# Fitting a minibinder to a deoxynucleoside kinase

A surface that mixes oily and charged side chains poses an awkward problem. A binder gains by hiding the oily groups from water, but may pay for any charge it buries without a partner. This site on the deoxynucleoside kinase of Gregarina niphandrodes is such a surface, formed mostly by helices that carry leucines and aromatic rings alongside lysine, arginine and acidic residues.

The target sequence is: MAAVDKGFAWTVAVDGTACVGKSTLLSRMKEEGFAVVVGDYAEDCGRYPLFRGKAQDKFLELAYFSYQWGKLQPNHVHDRGPLSALAYALIVDVMAGERTLEEARRVIRETPAGVWAPLSGIRTIILLEDDAEEAVARMRRRANGIDTMSTRYVMVQNEVFATLAERVGACVLHHRKGQDMGAETPGNGS

The starting design, a helical minibinder of 87 residues, is: GEEEEKRRIVRLLRRALEILAKDINEKNPDTTEEEKAYQRRMIEKFIAMAESMNAAQAKRYAARLIWFVAIMTDYGEEVAEVNRELQ

A model of the two together, with the target as the first chain:
Amino acid sequence: MAAVDKGFAWTVAVDGTACVGKSTLLSRMKEEGFAVVVGDYAEDCGRYPLFRGKAQDKFLELAYFSYQWGKLQPNHVHDRGPLSALAYALIVDVMAGERTLEEARRVIRETPAGVWAPLSGIRTIILLEDDAEEAVARMRRRANGIDTMSTRYVMVQNEVFATLAERVGACVLHHRKGQDMGAETPGNGS
Amino acid sequence: GEEEEKRRIVRLLRRALEILAKDINEKNPDTTEEEKAYQRRMIEKFIAMAESMNAAQAKRYAARLIWFVAIMTDYGEEVAEVNRELQ
């Protein structure tokens, strides 16, 4: 996006912890007339026939990072942005034991300002999940799943995205149990 | 000129992408020859994209990818040097 284009262009990216209600918020923005671009990670994977390789293929993460930069359009709301590819690359490393959470947070905090400069023309909204324990309790009651949908995965995502939000000055919205992200109260009755 | 600057940028980007492949392969000794061939094809795709740009665009493109490589490999300092040389 040409972030300084005549002063009337805007671009928003909605990012954050998985399963936090991002799709609900995006749907509400679409209903209010915003042009919304929804990403299709599964379709993007299909474009690269060997994309089905190892789950932690860093070349695929790099390709996704590059793709997200190329998708940005002025006057659109985006379903995740380039921050998401970085975030999940770090989150996956932490979950796999390749880094500690603090090491991942340090990477974000120590990244040179010039790397983030292209994002200064983008307003990023980051959604965090406040009730990871209850989410896990619900999952445990319904299924005997095993793993990466754990409280730890929610917490790691929250911490990485919160650190990114601090680094780039993103707007942070918190999802509480039972809260409708798109309804932030005033809009629920319209 | 612009051609020489772009060749420099492409060379630096290629160096960083080769370090990424090296890091992956060292950490995953079961990487197959087919997967290594995939890595090489991916490198060439990133290089082709940079070559399709003017020098200023290619520089910004390369800087982002090199930085991403620096944070995702055990060769962060070496790749950070590549990025500093790019600047």
């Amino acid at each position: 996006m040409a972030a300084v284009d005549k002063g009337f262009a805007w671009t928003v990216a909605v990012d954050g912890t998985a399963c936090v209600g991002k799709s609900t918020l995006l749907s509400r923005m679409k209903e209010e007339g915003f042009a919304v671009v929804v990403g299709d990670y599964a379709e993007d994977c299909g474009r690269y026939p060997l994309f089905r390789g190892k789950a932690q293929d860093k070349f695929l993460e790099l390709a996704y990072f590059s793709y997200q930069w190329g998708k940005l359009q002025p006057n659109h709301v985006h379903d995740r942005g380039p921050l998401s590819a970085l975030a999940y690359a770090l989150i996956v490393d932490v979950m796999a034991g390749e880094r500690t959470l603090e090491e991942a947070r340090r990477v974000i905090r120590e990244t040179p300002a010039g790397v983030w400069a292209p994002l200064s023309g983008i307003r990023t909204i980051i959604l965090l999940e406040d009730d990871a324990e209850e989410a896990v309790a619900r999952m445990r009651r319904r299924a005997n799943g095993i793993d990466t949908m754990s409280t730890r995965y929610v917490m790691v995502q929250n911490e990485v995205f919160a650190t990114l939000a601090e680094r780039v000055g993103a707007c942070v919205l918190h999802h509480r149990k039972g809260q409708d992200m798109g309804a932030e109260t005033p809009g629920n009755g319209s | 000129g612009e051609e020489e600057e772009k060749r420099r940028i492409v060379r630096l980007l290629r160096r960083a992408l080769e370090i990424l492949a090296k890091d992956i392969n060292e950490k995953n000794p079961d990487t197959t020859e087919e997967e290594k061939a995939y890595q090489r094809r991916m490198i060439e795709k990133f290089i082709a994209m940079a070559e399709s740009m003017n020098a200023a665009q290619a520089k910004r493109y390369a800087a982002r990818l090199i930085w991403f490589v620096a944070i995702m490999t055990d060769y962060g300092e070496e790749v950070a040097e590549v990025n500093r040389e790019l600047q």

All structures and outcomes here come from a structural model, so they are plausible predictions that no experiment has checked. Each variant makes a single swap in the binder and is compared with the best design so far.

## Around the target's F59

What does A21→Q do on the binder's first helix, where the alanine rests against the target's F59? The swap is predicted to be harmless, and the starting design stays in place. Glutamine reaches the same ring and gains no other partner.

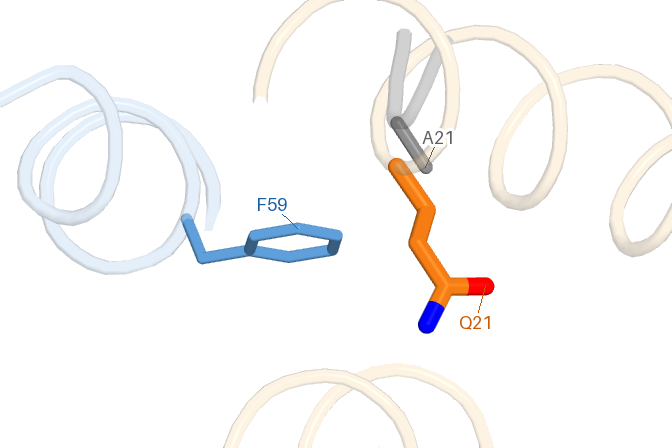
A21→Q beside the target's F59, with the old side chain in gray, the new one in orange and target residues in blue. In every panel, a dashed line is a polar contact in that particular model; the discussion ignores those that don't recur across predictions.

How about T31→S, at a binder loop position with no lasting hold on the target? The variant scores level with the start. Serine only grazes the target's Q56, probably too lightly to matter.

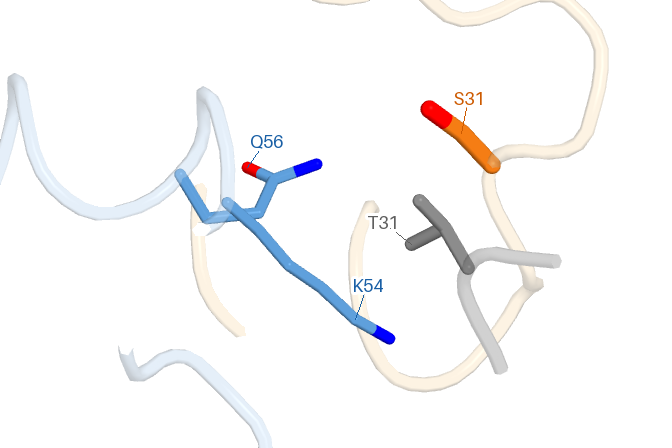
T31→S with the target's K54 and Q56.

On the second helix, the binder's Q39 lies against the target's F59, so what follows from Q39→L? Predicted affinity falls. Leucine touches the target's F51 and F59, and the binder's Y38 and F46 pick up F51 and F59 respectively, but its I24 loses the target's K58. The extra oily contact may come at the price of a less favorable seating.

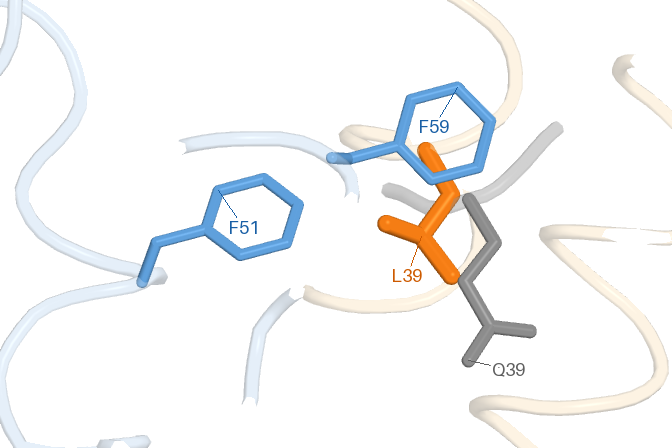
Q39→L with the target's F51 and F59.

Does N28→H matter, given that this loop asparagine has no regular partner on the target? Predicted affinity hardly moves. Histidine does meet the target's K54, but leaning on a flexible lysine is probably worth little.

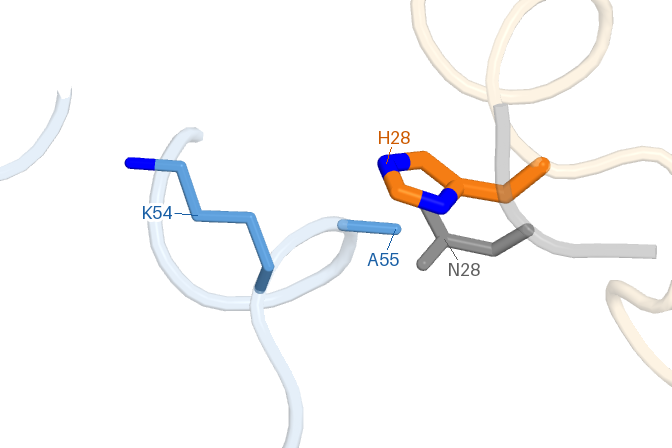
N28→H with the target's K54 and A55.

Back at the alanine touching the target's F59, how does A21→V fare? It scores below the start. Valine only brushes F59, and again the binder's F46 gains that ring while its I24 loses the target's K58. Since the longer glutamine is tolerated, the likely trouble is valine's branching next to the backbone, which is awkward in a helix and leaves little freedom to bend aside.

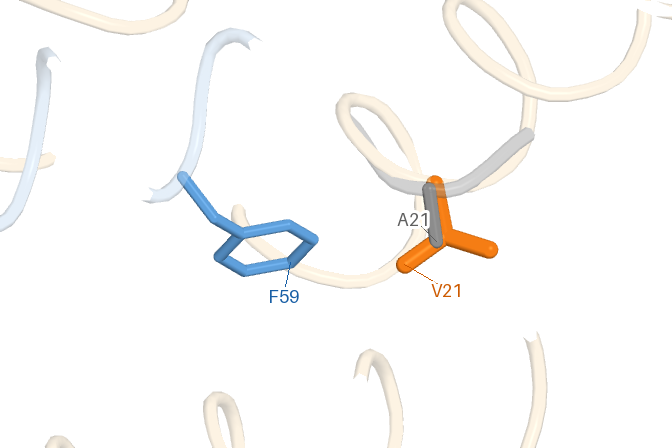
A21→V beside the target's F59, with the old binder laid onto the new pose.

What comes of D30→Q, where the binder's loop aspartate makes no consistent contact? The change is predicted to be neutral. Glutamine finds no partner either, so the starting design remains the reference.

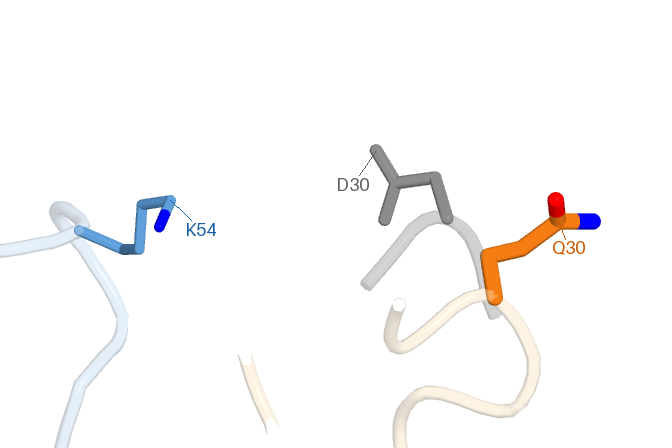
D30→Q with the target's K54.

The binder's L20 sits against the target's K58 and F59; what happens with L20→F? Predicted affinity rises, and this variant becomes the best design so far. Phenylalanine keeps those neighbors and extends to the target's L62. Its broad ring probably covers more of the oily surface formed by F59, L62 and the hydrocarbon stem of the lysine.

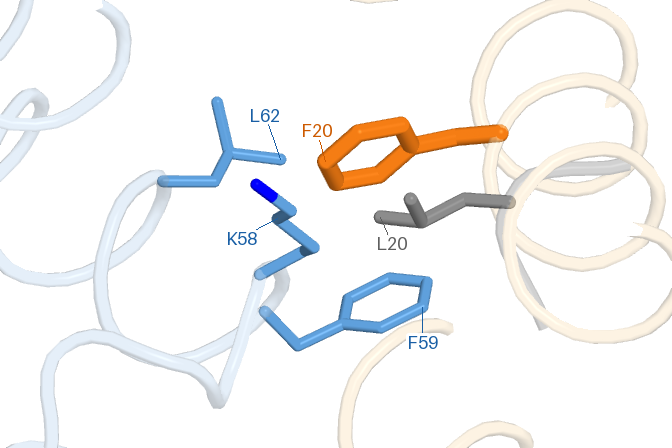
L20→F with the target's K58, F59 and L62.

With F20 in place, what is the effect of Y38→W, where the tyrosine just skims the target's L60? This swap is expected to hurt and is dropped. Tryptophan settles against the target's F59, as does the binder's F46. Those contacts do not explain the loss, though the bulkier ring may disturb an already well-covered spot.

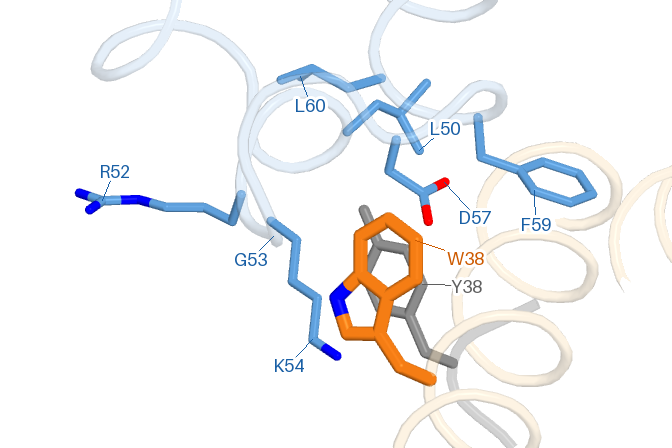
Y38→W with target residues including K54, F59 and L60.

## Along the target's K58, L86 and L90

On the third helix, the binder's M72 contacts the target's L86, A89 and L90 and forms a backbone hydrogen bond with its R99. What does M72→N make of that? The variant scores below the F20 design. Asparagine makes only glancing contact with those residues and the target's K58 and D93, and the hydrogen bond is gone. Although the binder's I71 gains the target's L90, a short polar side chain seems a poor substitute for methionine's long, oily one.

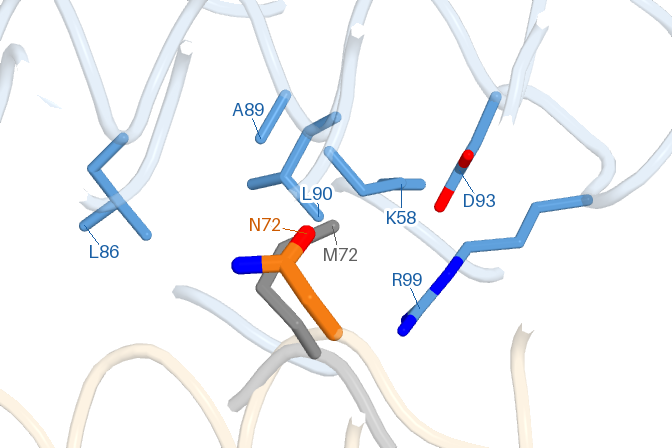
M72→N with the target's K58, L86, A89, L90, D93 and R99.

Where does I24→V lead, when the isoleucine touches the target's K58 and F59? It leaves predicted affinity about where it was, and I24 stays. Valine keeps K58 and gives up F59, a loss perhaps cushioned by the other binder residues around that ring.

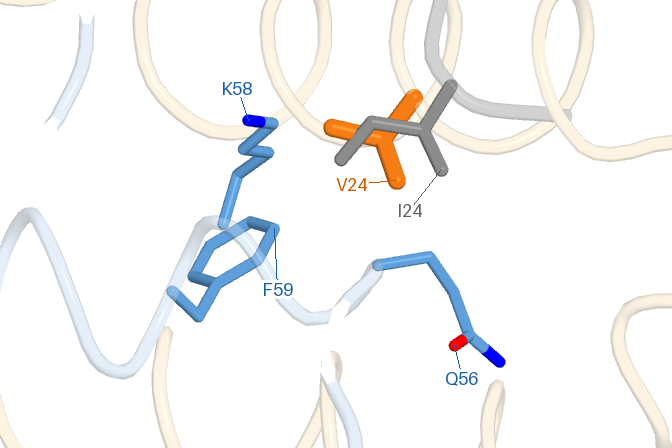
I24→V with the target's Q56, K58 and F59.

The binder's I71 nestles among the target's L86, V107 and W116, so how does I71→E turn out? Predicted affinity falls steeply. Glutamate keeps V107 and has a backbone hydrogen bond with the target's R99, but loses L86 and W116. The binder's W67 also lets go of the target's F65 and W116, and contacts shift as far away as the binder's I24 and E35, the latter gaining a salt bridge to the target's K54. The likely cause is the cost of pulling a charge out of water into an oily hollow. The design keeps I71.

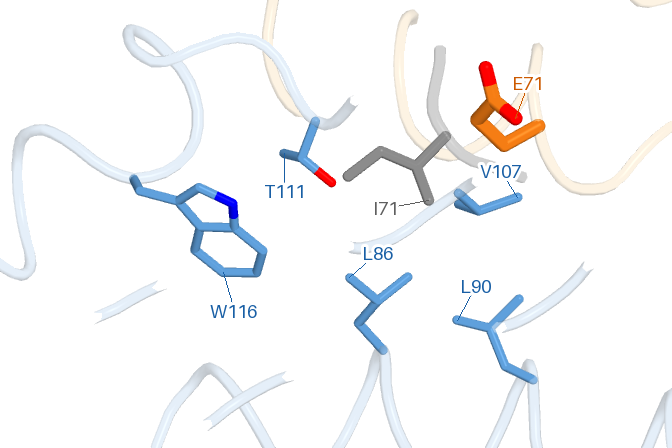
I71→E with the target's L86, L90, V107, T111 and W116.

## The target's W116 and R99

What about W67→L, where the binder's tryptophan spans the target's F65, L86, V115, W116 and L119? The swap is predicted to be helpful and joins F20 in the best design so far. Leucine keeps V115, W116 and L119 while giving up the rest. Meanwhile the binder's I71 reaches the target's L90, its Y75 meets the target's T111, and its D74 forms a salt bridge with the target's R99. A smaller side chain may let the end of this helix and the following loop settle closer.

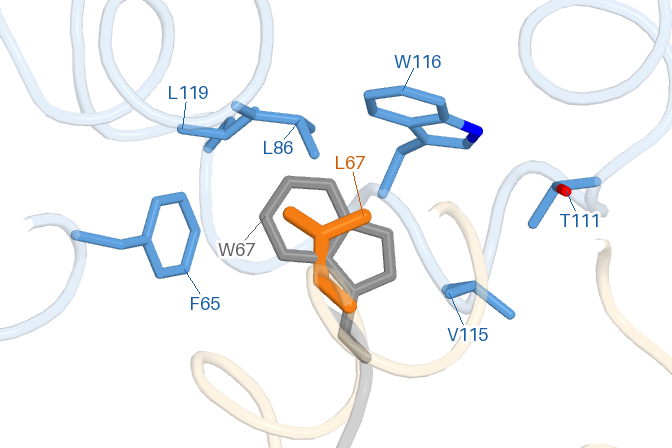
W67→L with the target's F65, L86, T111, V115, W116 and L119.

How does the design respond to D74→W, at the aspartate now paired with the target's R99? It scores much as before, so D74 stays. Tryptophan finds no stable partner, and the binder's Y75 loses the target's T111 and P112. In exchange, the binder's I71 gains a backbone hydrogen bond with R99, its M72 touches the target's L86, and its A80 meets P112. The salt bridge appears dispensable, perhaps because these contacts compensate.

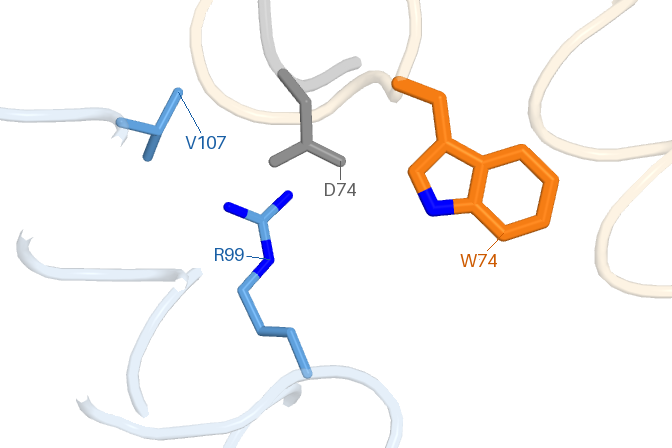
D74→W with the target's R99 and V107.

## Near the target's L62 and V115

The binder's F68 touches the target's E61, L62, F65, L86 and A89; what does F68→L change? Predicted affinity holds steady, and the swap is not carried forward. Leucine retains L62, F65 and L86, and the binder's neighboring L67 now reaches F65 and L86 too. Sharing the oily surface this way may make up for the missing ring.

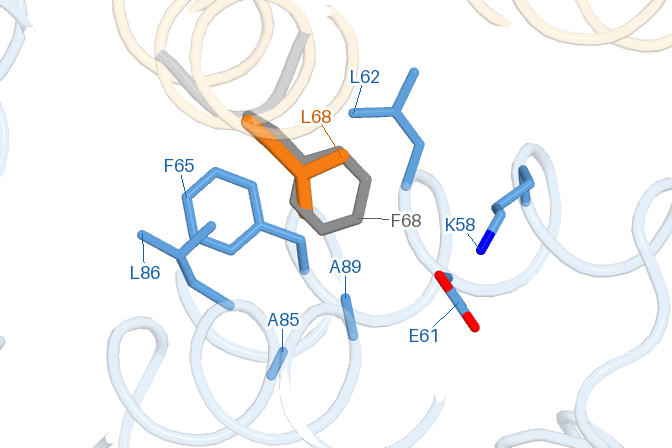
F68→L with target residues including E61, L62, F65, L86 and A89.

And L65→V, where the binder's leucine leans on the target's L62? This is expected neither to help nor to hurt, and L65 remains. Valine touches the same residue, which suggests that a shorter hydrophobic side chain is enough here.

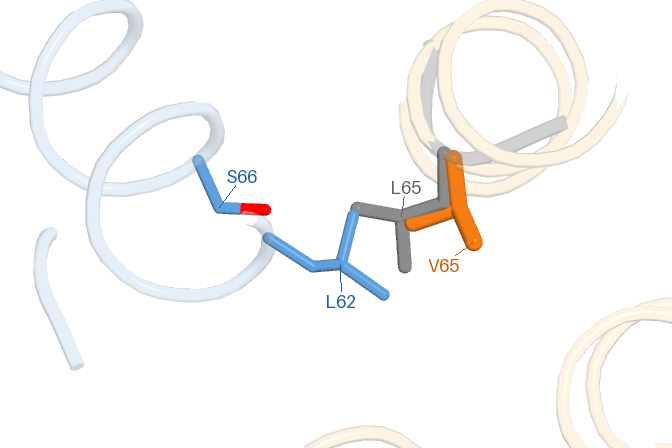
L65→V with the target's L62 and S66.

On the binder's fourth helix, N83 lightly touches the target's V115, so what results from N83→H? The variant scores on a par with the best design so far, which stands. Histidine contacts the target's G114 and V115 and hydrogen bonds to the G114 backbone. At the edge of the interface, that bond may simply replace one with water.

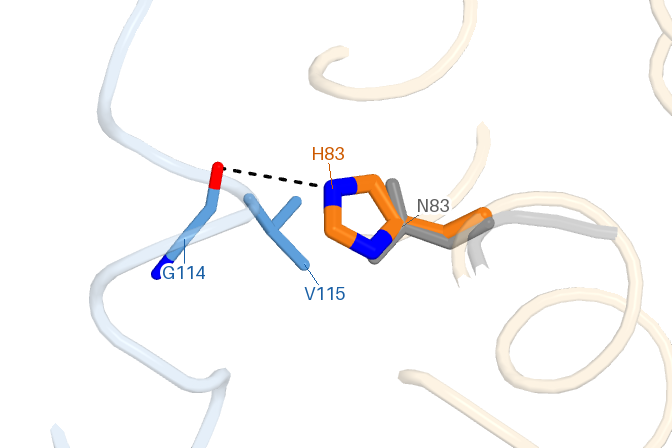
N83→H with the target's G114 and V115.

## The interface as a whole

The overall best design carries L20→F/W67→L. It scores far above the start, and its interface is predicted with confidence.

Its sequence is: GEEEEKRRIVRLLRRALEIFAKDINEKNPDTTEEEKAYQRRMIEKFIAMAESMNAAQAKRYAARLILFVAIMTDYGEEVAEVNRELQ

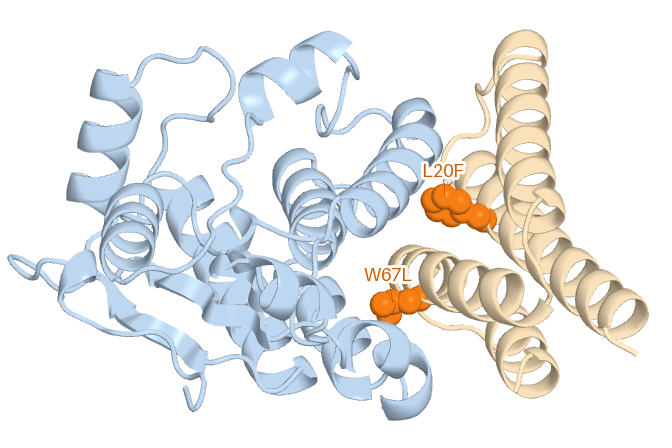
The final complex, with the target in pale blue, the binder in pale orange and the side chains that differ from the start as orange spheres.

The predictions favor a binder that covers two adjoining oily regions with side chains of well-matched size. Around the target's K58, F59 and L62, they prefer phenylalanine to leucine at binder position 20, supported by A21, I24, M42, I43 and F46. More hydrophobic bulk is not a general recipe there: valine at 21, leucine at 39 and tryptophan at 38 are all predicted to be harmful. Q39 is worth keeping, and in the final model it hydrogen bonds to the target's Q56.

Over the target's L86, L90, V107 and W116, the binder's third helix carries the interface. The predictions favor leucine over tryptophan at 67, a hydrophobic side chain such as isoleucine at 71, and the long methionine at 72. Position 68 accepts phenylalanine or leucine, and positions 24 and 65 tolerate valine. Binder positions 28, 30, 31, 74 and 83 are indifferent to the swaps tried, even when a hydrogen bond or salt bridge comes or goes. What the predictions most discourage is polarity in the oily center, whether a short amide at 72 or, above all, a negative charge at 71.